The target is an HTH cro/C1-type domain-containing protein from Bacteroidota.

Target sequence: MKSFGQQIKELREKEQWTQRRLANALDVDVAVLSRIENENRFPKKRVGDIIRVVSNLFDTPESYLKLTYLSDEIASILETEEDYQEILKVTEAKVHYGREKKSVQSKLNFENESD

Starting binder sequence: PSLGPMSPGELMNLLLSMDESDLKYLRRIIRYRRHKRAAGGGEEAAVEALDAEVAADRDEDEPVSEEDLAMIKMAADLLDQ

Predicted complex (target, then binder):
Amino acid sequence: MKSFGQQIKELREKEQWTQRRLANALDVDVAVLSRIENENRFPKKRVGDIIRVVSNLFDTPESYLKLTYLSDEIASILETEEDYQEILKVTEAKVHYGREKKSVQSKLNFENESD
Amino acid sequence: PSLGPMSPGELMNLLLSMDESDLKYLRRIIRYRRHKRAAGGGEEAAVEALDAEVAADRDEDEPVSEEDLAMIKMAADLLDQ
């Protein structure tokens, strides 16, 4: 599976854009874009913006770029954890708990009609 | 540890439902576990190390709250059973 940075590079090259042109569109230095594409290292506070701009520029779904980014980040976080499958299950439970808590609270507060 | 492996489809659904706060939570659990292992199981030392690492990380935008810490400890304890 291609990394998030490699995917950005391939999208750029498919449209025959230079790194300098894309760096300008992303409002980053060319050196920063090079690190994103070749080292998969990026300013994490900018990732949402980067995904949106790249999606818009190259007509690629944001969800696809988000999936690639999150896969890379989670793989990096779990790289040395032998029990990574169990860690993912705990993470899933937390995500589901948070969603259930919001859903139950909304029903209790608004009588099942937000309408 | 016998939770069973997550299928590719389950993993995809998880990733598509996650946001940055979920990713932050996952990262903090792993950091806490690493520090706890380095401290020989000492929770107080692990919490201090986690707080210091989060404060030093420019990609982290807020300290570990008491509520988050309780959840992180619970998750780490469950994983270490």

All structures and binding outcomes described here come from computation, and none has been measured.

What does p.Leu79Arg do to the starting binder, whose Leu79, in helix 4, rests against target Glu86, Ile87 and Val90?

Result: Predicted binding is reduced, and the starting design remains the parent sequence. The variant cannot be placed reliably on the target, but a charged side chain probably suits the nonpolar surface of Ile87 and Val90 poorly.

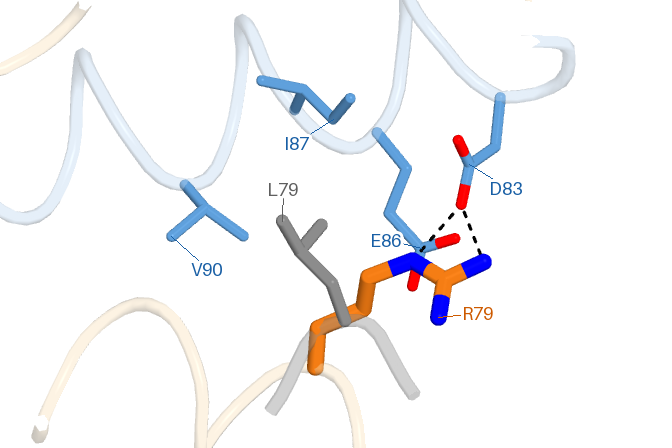
Binder swap p.Leu79Arg, with the old side chain in gray, the new one in orange, and target Asp83, Glu86, Ile87 and Val90 in blue. Only one of the repeated predictions is pictured each time, with dashes for its possible hydrogen bonds; the discussion ignores those that don't recur across predictions.

In helix 2, binder Tyr25 lies against target Lys94. How does p.Tyr25Arg fare?

Result: Predicted binding is essentially unchanged, and the swap is not kept. Arg25 finds no lasting partner, while binder Met12 and Leu16 gain contact with target Leu67, and binder Met18 with target Thr91. These gains may offset the loss of the ring.

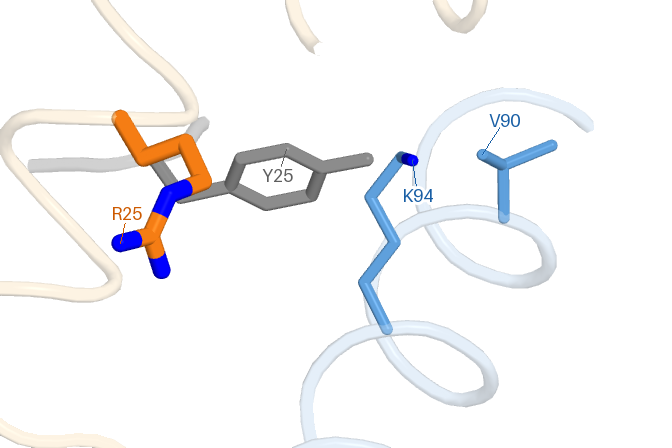
Binder swap p.Tyr25Arg beside target Val90 and Lys94.

What if p.Leu79Glu puts a negative charge where the binder's leucine meets target Glu86, Ile87 and Val90?

Result: The variant scores below the parent sequence and yields no trustworthy bound model. Since both charges fare poorly, the loss of hydrophobic packing is the likely common cause.

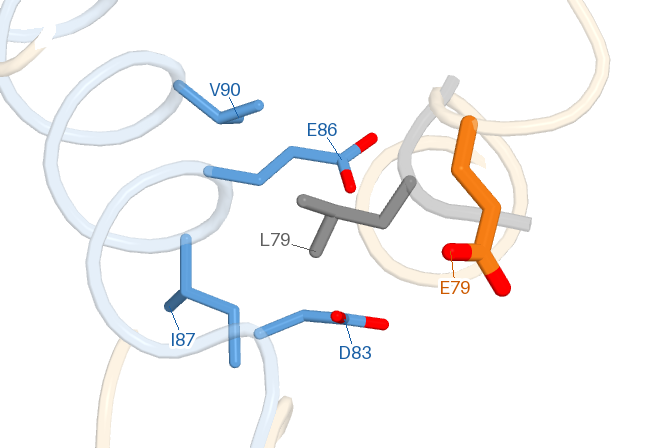
Binder swap p.Leu79Glu with target Asp83, Glu86, Ile87 and Val90.

Binder Glu20, in helix 2, only grazes target Tyr69. What follows from p.Glu20Tyr?

Result: Predicted binding is improved, and this variant becomes the parent sequence. Tyr20 settles against target Val47, Gly48, Ile51, Lys66 and Tyr69, so its ring seems to cover a largely nonpolar patch that glutamate leaves unused. Elsewhere, binder Met12 gains target Leu67, while binder Ile30 loses target Leu78 and binder Arg37 loses its salt bridge to target Glu81.

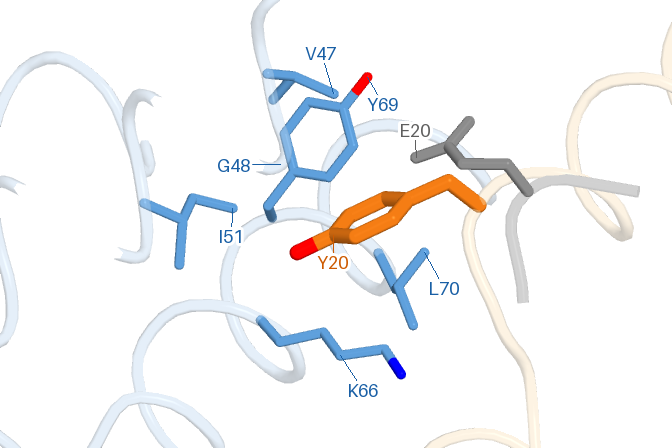
Binder swap p.Glu20Tyr among target Val47, Gly48, Ile51, Lys66, Tyr69 and Leu70.

What happens when p.Tyr20Pro/p.Ile30Val replaces that ring and also shortens binder Ile30, a helix 2 residue touching target Glu81 and Ile87?

Result: The pair is predicted to be tolerated, though it is not carried forward. Pro20 retains only target Val47 and Tyr69, while Val30 keeps the isoleucine's partners and adds target Ile77. Contacts also shift around binder Met6 and Leu14, so gains and losses may cancel.

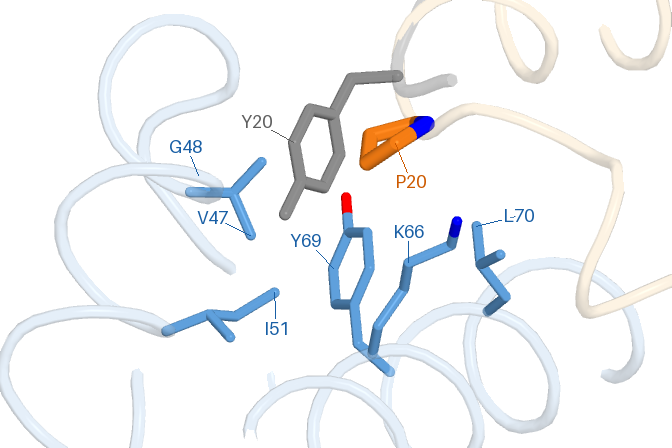
Binder swap p.Tyr20Pro among target Val47, Gly48, Ile51, Lys66, Tyr69 and Leu70.

Binder Leu26, in helix 2, touches target Ile77, and binder Leu79 still meets target Glu86, Ile87 and Val90. What is the effect of p.Leu26Val/p.Leu79Asn?

Result: The pair is predicted to be severely damaging, and no dependable complex emerges. A polar Asn79 fits the earlier pattern, and the shorter, less helix-friendly Val26 may add to the cost, but this round cannot separate the two.

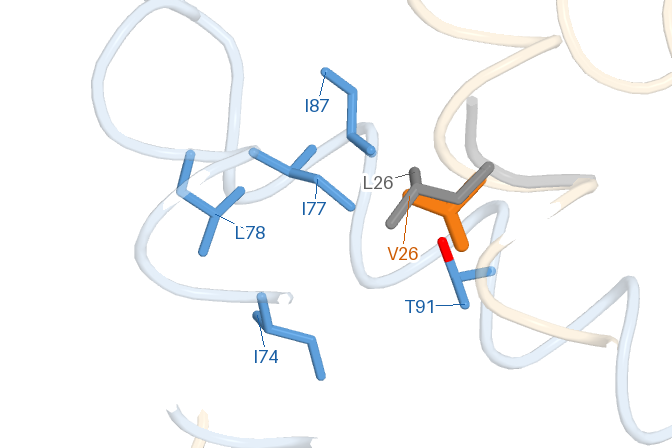
Binder swap p.Leu26Val near target Ile74, Ile77, Leu78, Ile87 and Thr91.

Binder Leu23, also in helix 2, sits among target Tyr69, Leu70, Glu73 and Ile77. How does the site respond to p.Leu23Trp?

Result: The variant scores far below the parent sequence. Its position on the target is too uncertain to assign contacts, but the bulky indole plausibly crowds the space between the helices.

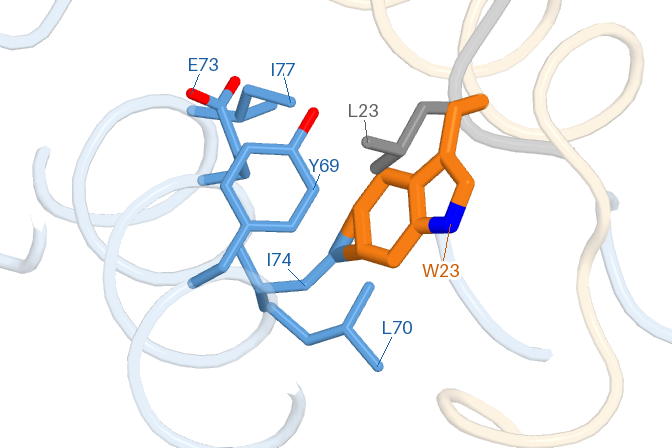
Binder swap p.Leu23Trp facing target Tyr69, Leu70, Glu73, Ile74 and Ile77.

And what of p.Leu23Met, which offers those same target residues a flexible, unbranched side chain?

Result: It is inferior by the score and is set aside. Met23 keeps target Leu70 and Glu73 and reaches Ile74, but gives up Tyr69 and Ile77. Leucine's branched shape appears to matter as well as its hydrophobicity.

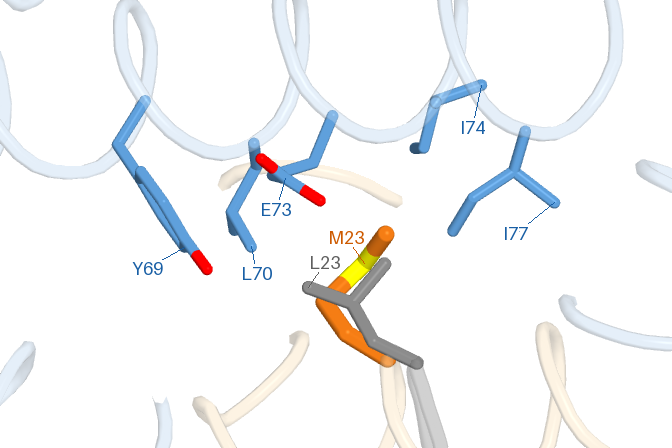
Binder swap p.Leu23Met facing target Tyr69, Leu70, Glu73, Ile74 and Ile77.

How does a flat aromatic ring, introduced by p.Leu23Phe, compare with leucine in that same spot?

Result: Predicted binding is sharply reduced, with no credible bound arrangement, and Leu23 stays. As with tryptophan, a rigid ring is probably an awkward fit here.

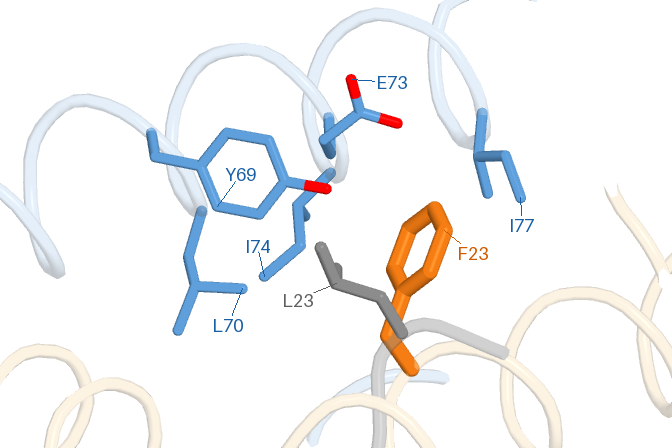
Binder swap p.Leu23Phe facing target Tyr69, Leu70, Glu73, Ile74 and Ile77.

Back at binder Tyr25, which leans on target Lys94, what does p.Tyr25Trp bring?

Result: The swap is predicted to improve binding greatly and enters the parent sequence. Trp25 has the same partner, so the contacts alone do not explain the size of the gain, though the broader ring may cover more of the lysine's hydrocarbon stem. Binder Leu11 also gains contact with target Leu88, and binder Arg27 forms a hydrogen bond to target Tyr69.

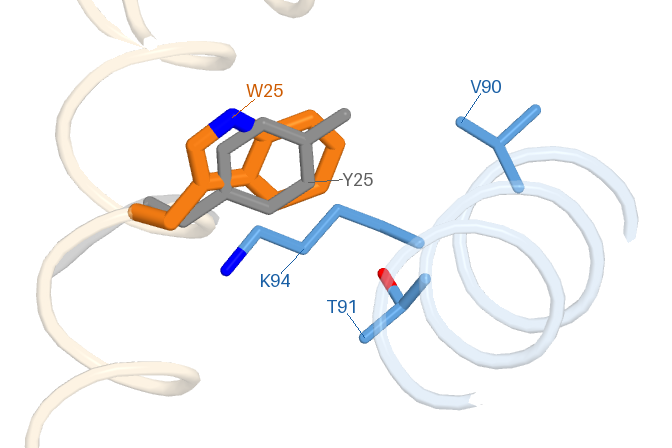
Binder swap p.Tyr25Trp beside target Val90, Thr91 and Lys94.

Binder Leu11, in helix 1, touches target Leu88, and binder Arg34, in helix 2, forms a salt bridge with target Glu81. What comes of p.Leu11Lys/p.Arg34Asn?

Result: The pair is predicted to impair binding and is dropped. Both new side chains merely brush those partners, and other contacts disappear, including the hydrogen bond from binder Arg27 to target Tyr69. Lost packing, lost charge pairing or both could be responsible.

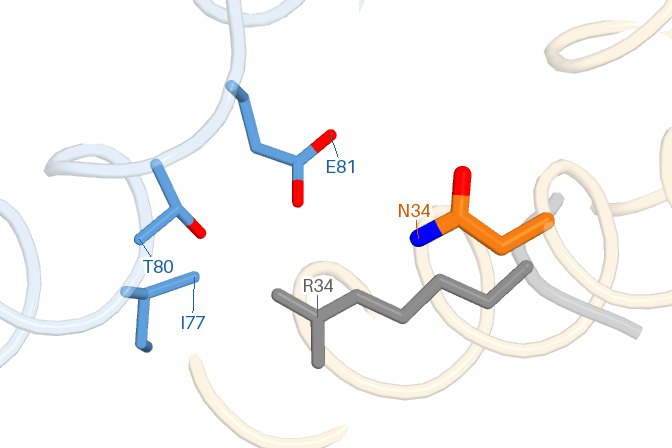
Binder swap p.Arg34Asn near target Ile77, Thr80 and Glu81.

Neither Pro1, in the binder's opening loop, nor Ile29, in its helix 2, stays in contact with the target. What does p.Pro1Ser/p.Ile29Leu do?

Result: The variant scores above the parent sequence and replaces it. Ser1 has no stable partner, and Leu29 only skims target Ile87 and Val90. The benefit may be an indirect settling of helix 2: binder Ile30 gains target Ile77 and Leu78, and binder Arg37 regains target Glu81, although binder Leu26 loses target Ile77. Neither swap can be credited alone.

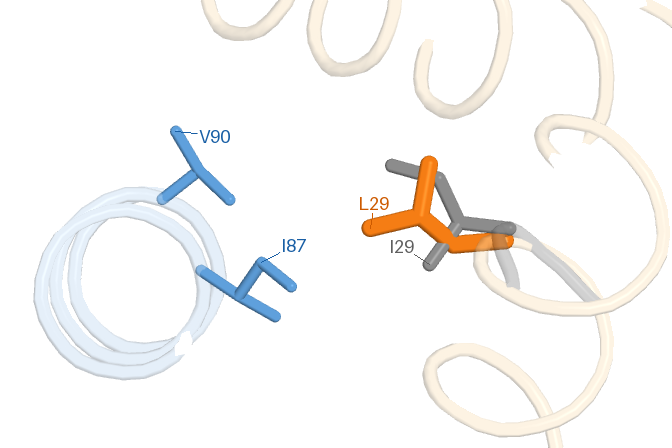
Binder swap p.Ile29Leu beside target Ile87 and Val90.

Given that light touch of binder Leu29 on target Ile87 and Val90, how does p.Leu29Tyr perform?

Result: Predicted binding is reduced, so Leu29 is retained. Tyr29 packs against target Ile87, and binder Leu16 and Leu26 pick up target Leu67 and Ile77, respectively. These added contacts leave the decline unexplained.

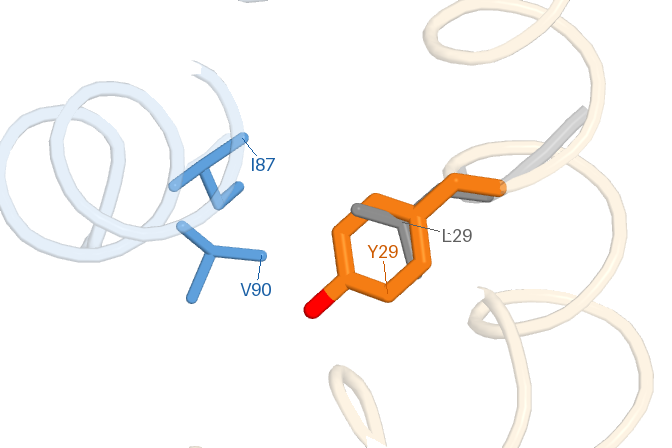
Binder swap p.Leu29Tyr beside target Ile87 and Val90.

Binder Arg33, in helix 2, forms salt bridges with target Glu81 and Asp83, while Glu60, in a binder loop, just reaches target Lys45. What about p.Arg33Lys/p.Glu60Asp?

Result: The variant scores about level with the parent sequence, which stays in place. Lys33 maintains the salt bridges, and Asp60 lightly touches target Lys44 and Lys45. Keeping each charge may preserve much the same chemistry.

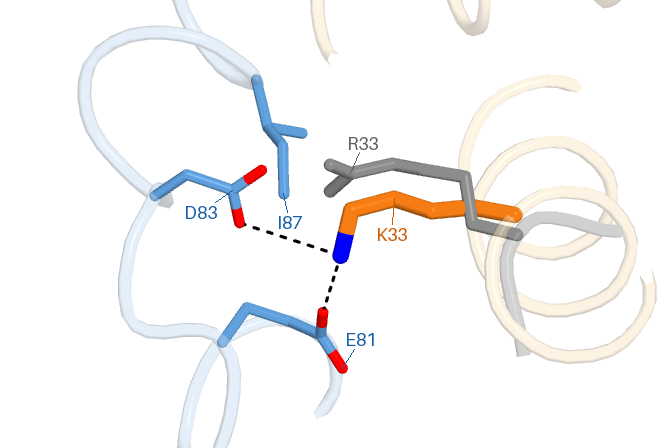
Binder swap p.Arg33Lys with target Glu81, Asp83 and Ile87.

What if p.Arg33Met removes the binder charge that pairs with target Glu81 and Asp83?

Result: Predicted binding is again about unchanged, and Arg33 is kept. Met33 loses the salt bridges and scarcely reaches target Ile87. Those bridges apparently add little net benefit, perhaps because water competes well for the charges.

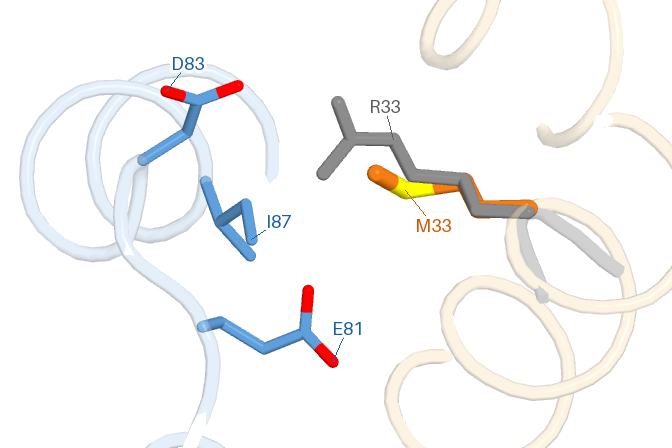
Binder swap p.Arg33Met with target Glu81, Asp83 and Ile87.

Binder Leu14, in helix 1, lies along target Thr91, Glu92 and Val95, and binder Glu60 grazes target Lys45. Where does p.Leu14Ile/p.Glu60Ala rank?

Result: It is inferior to the parent sequence by the score. Ile14 retains only target Glu92. Ala60 makes a backbone hydrogen bond to target Lys45, and the salt bridge to target Lys44 passes from binder Asp59 to Asp57. Poorer packing at position 14 is a plausible cause, but the loop changes may contribute.

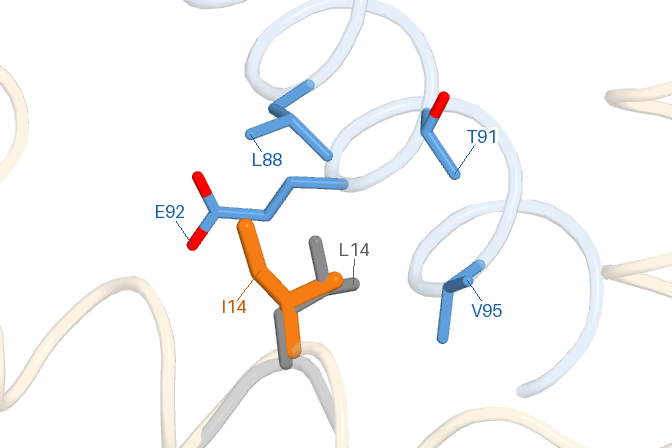
Binder swap p.Leu14Ile near target Leu88, Thr91, Glu92 and Val95.

Binder Ser17, in helix 1, makes faint contact with target Val95 and Arg99, while binder Leu23 meets target Tyr69, Leu70, Glu73 and Ile77. What does p.Ser17Trp/p.Leu23Phe give?

Result: The pair scores below the parent sequence and is not adopted. Trp17 makes a backbone hydrogen bond to target Arg99. In this round Phe23 is accommodated against target Leu70, Glu73, Ile74 and Ile77, but binder Arg27 loses its contacts with target Lys44, Tyr69 and Glu73. The ring may displace that neighbor, although the share due to Trp17 is unknown.

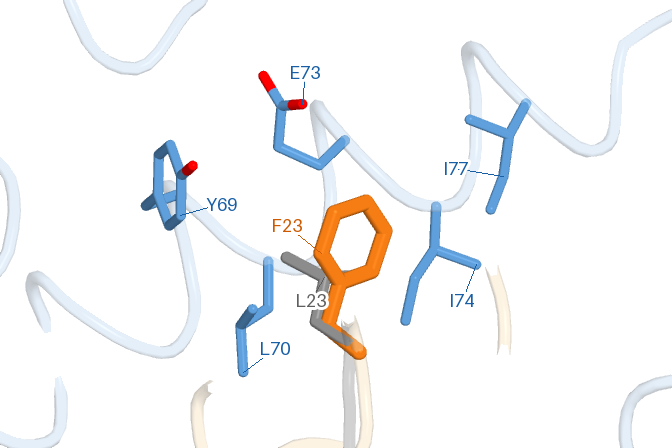
Binder swap p.Leu23Phe with target Tyr69, Leu70, Glu73, Ile74 and Ile77.

The best design of the series carries p.Pro1Ser/p.Glu20Tyr/p.Tyr25Trp/p.Ile29Leu. It scores far above the starting binder, and its interface is predicted with confidence.

Final binder sequence: SSLGPMSPGELMNLLLSMDYSDLKWLRRLIRYRRHKRAAGGGEEAAVEALDAEVAADRDEDEPVSEEDLAMIKMAADLLDQ

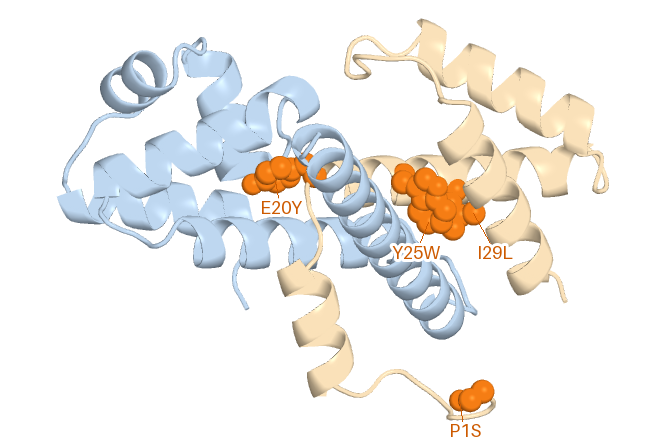
The whole final complex, with the target in pale blue, the binder in pale orange, and side chains that differ from the start as orange spheres.

What, then, does this target want from a binder? The predictions favor a well-fitted, largely hydrophobic face on binder helix 2: tyrosine at 20 for the patch around target Val47, Ile51 and Tyr69, leucine at 23 against target Leu70 and Ile77, and tryptophan at 25 along target Lys94. They also favor leucine at binder position 79, over target Ile87 and Val90. Paired swaps give less direct support to binder Leu11, Leu14, Leu26 and Arg34, and to Leu29 together with Ser1, whereas the charge at binder position 33 appears dispensable. The binder changes predicted to be worth avoiding are charged and probably other polar residues at 79, aromatic rings or methionine at 23, and tyrosine at 29.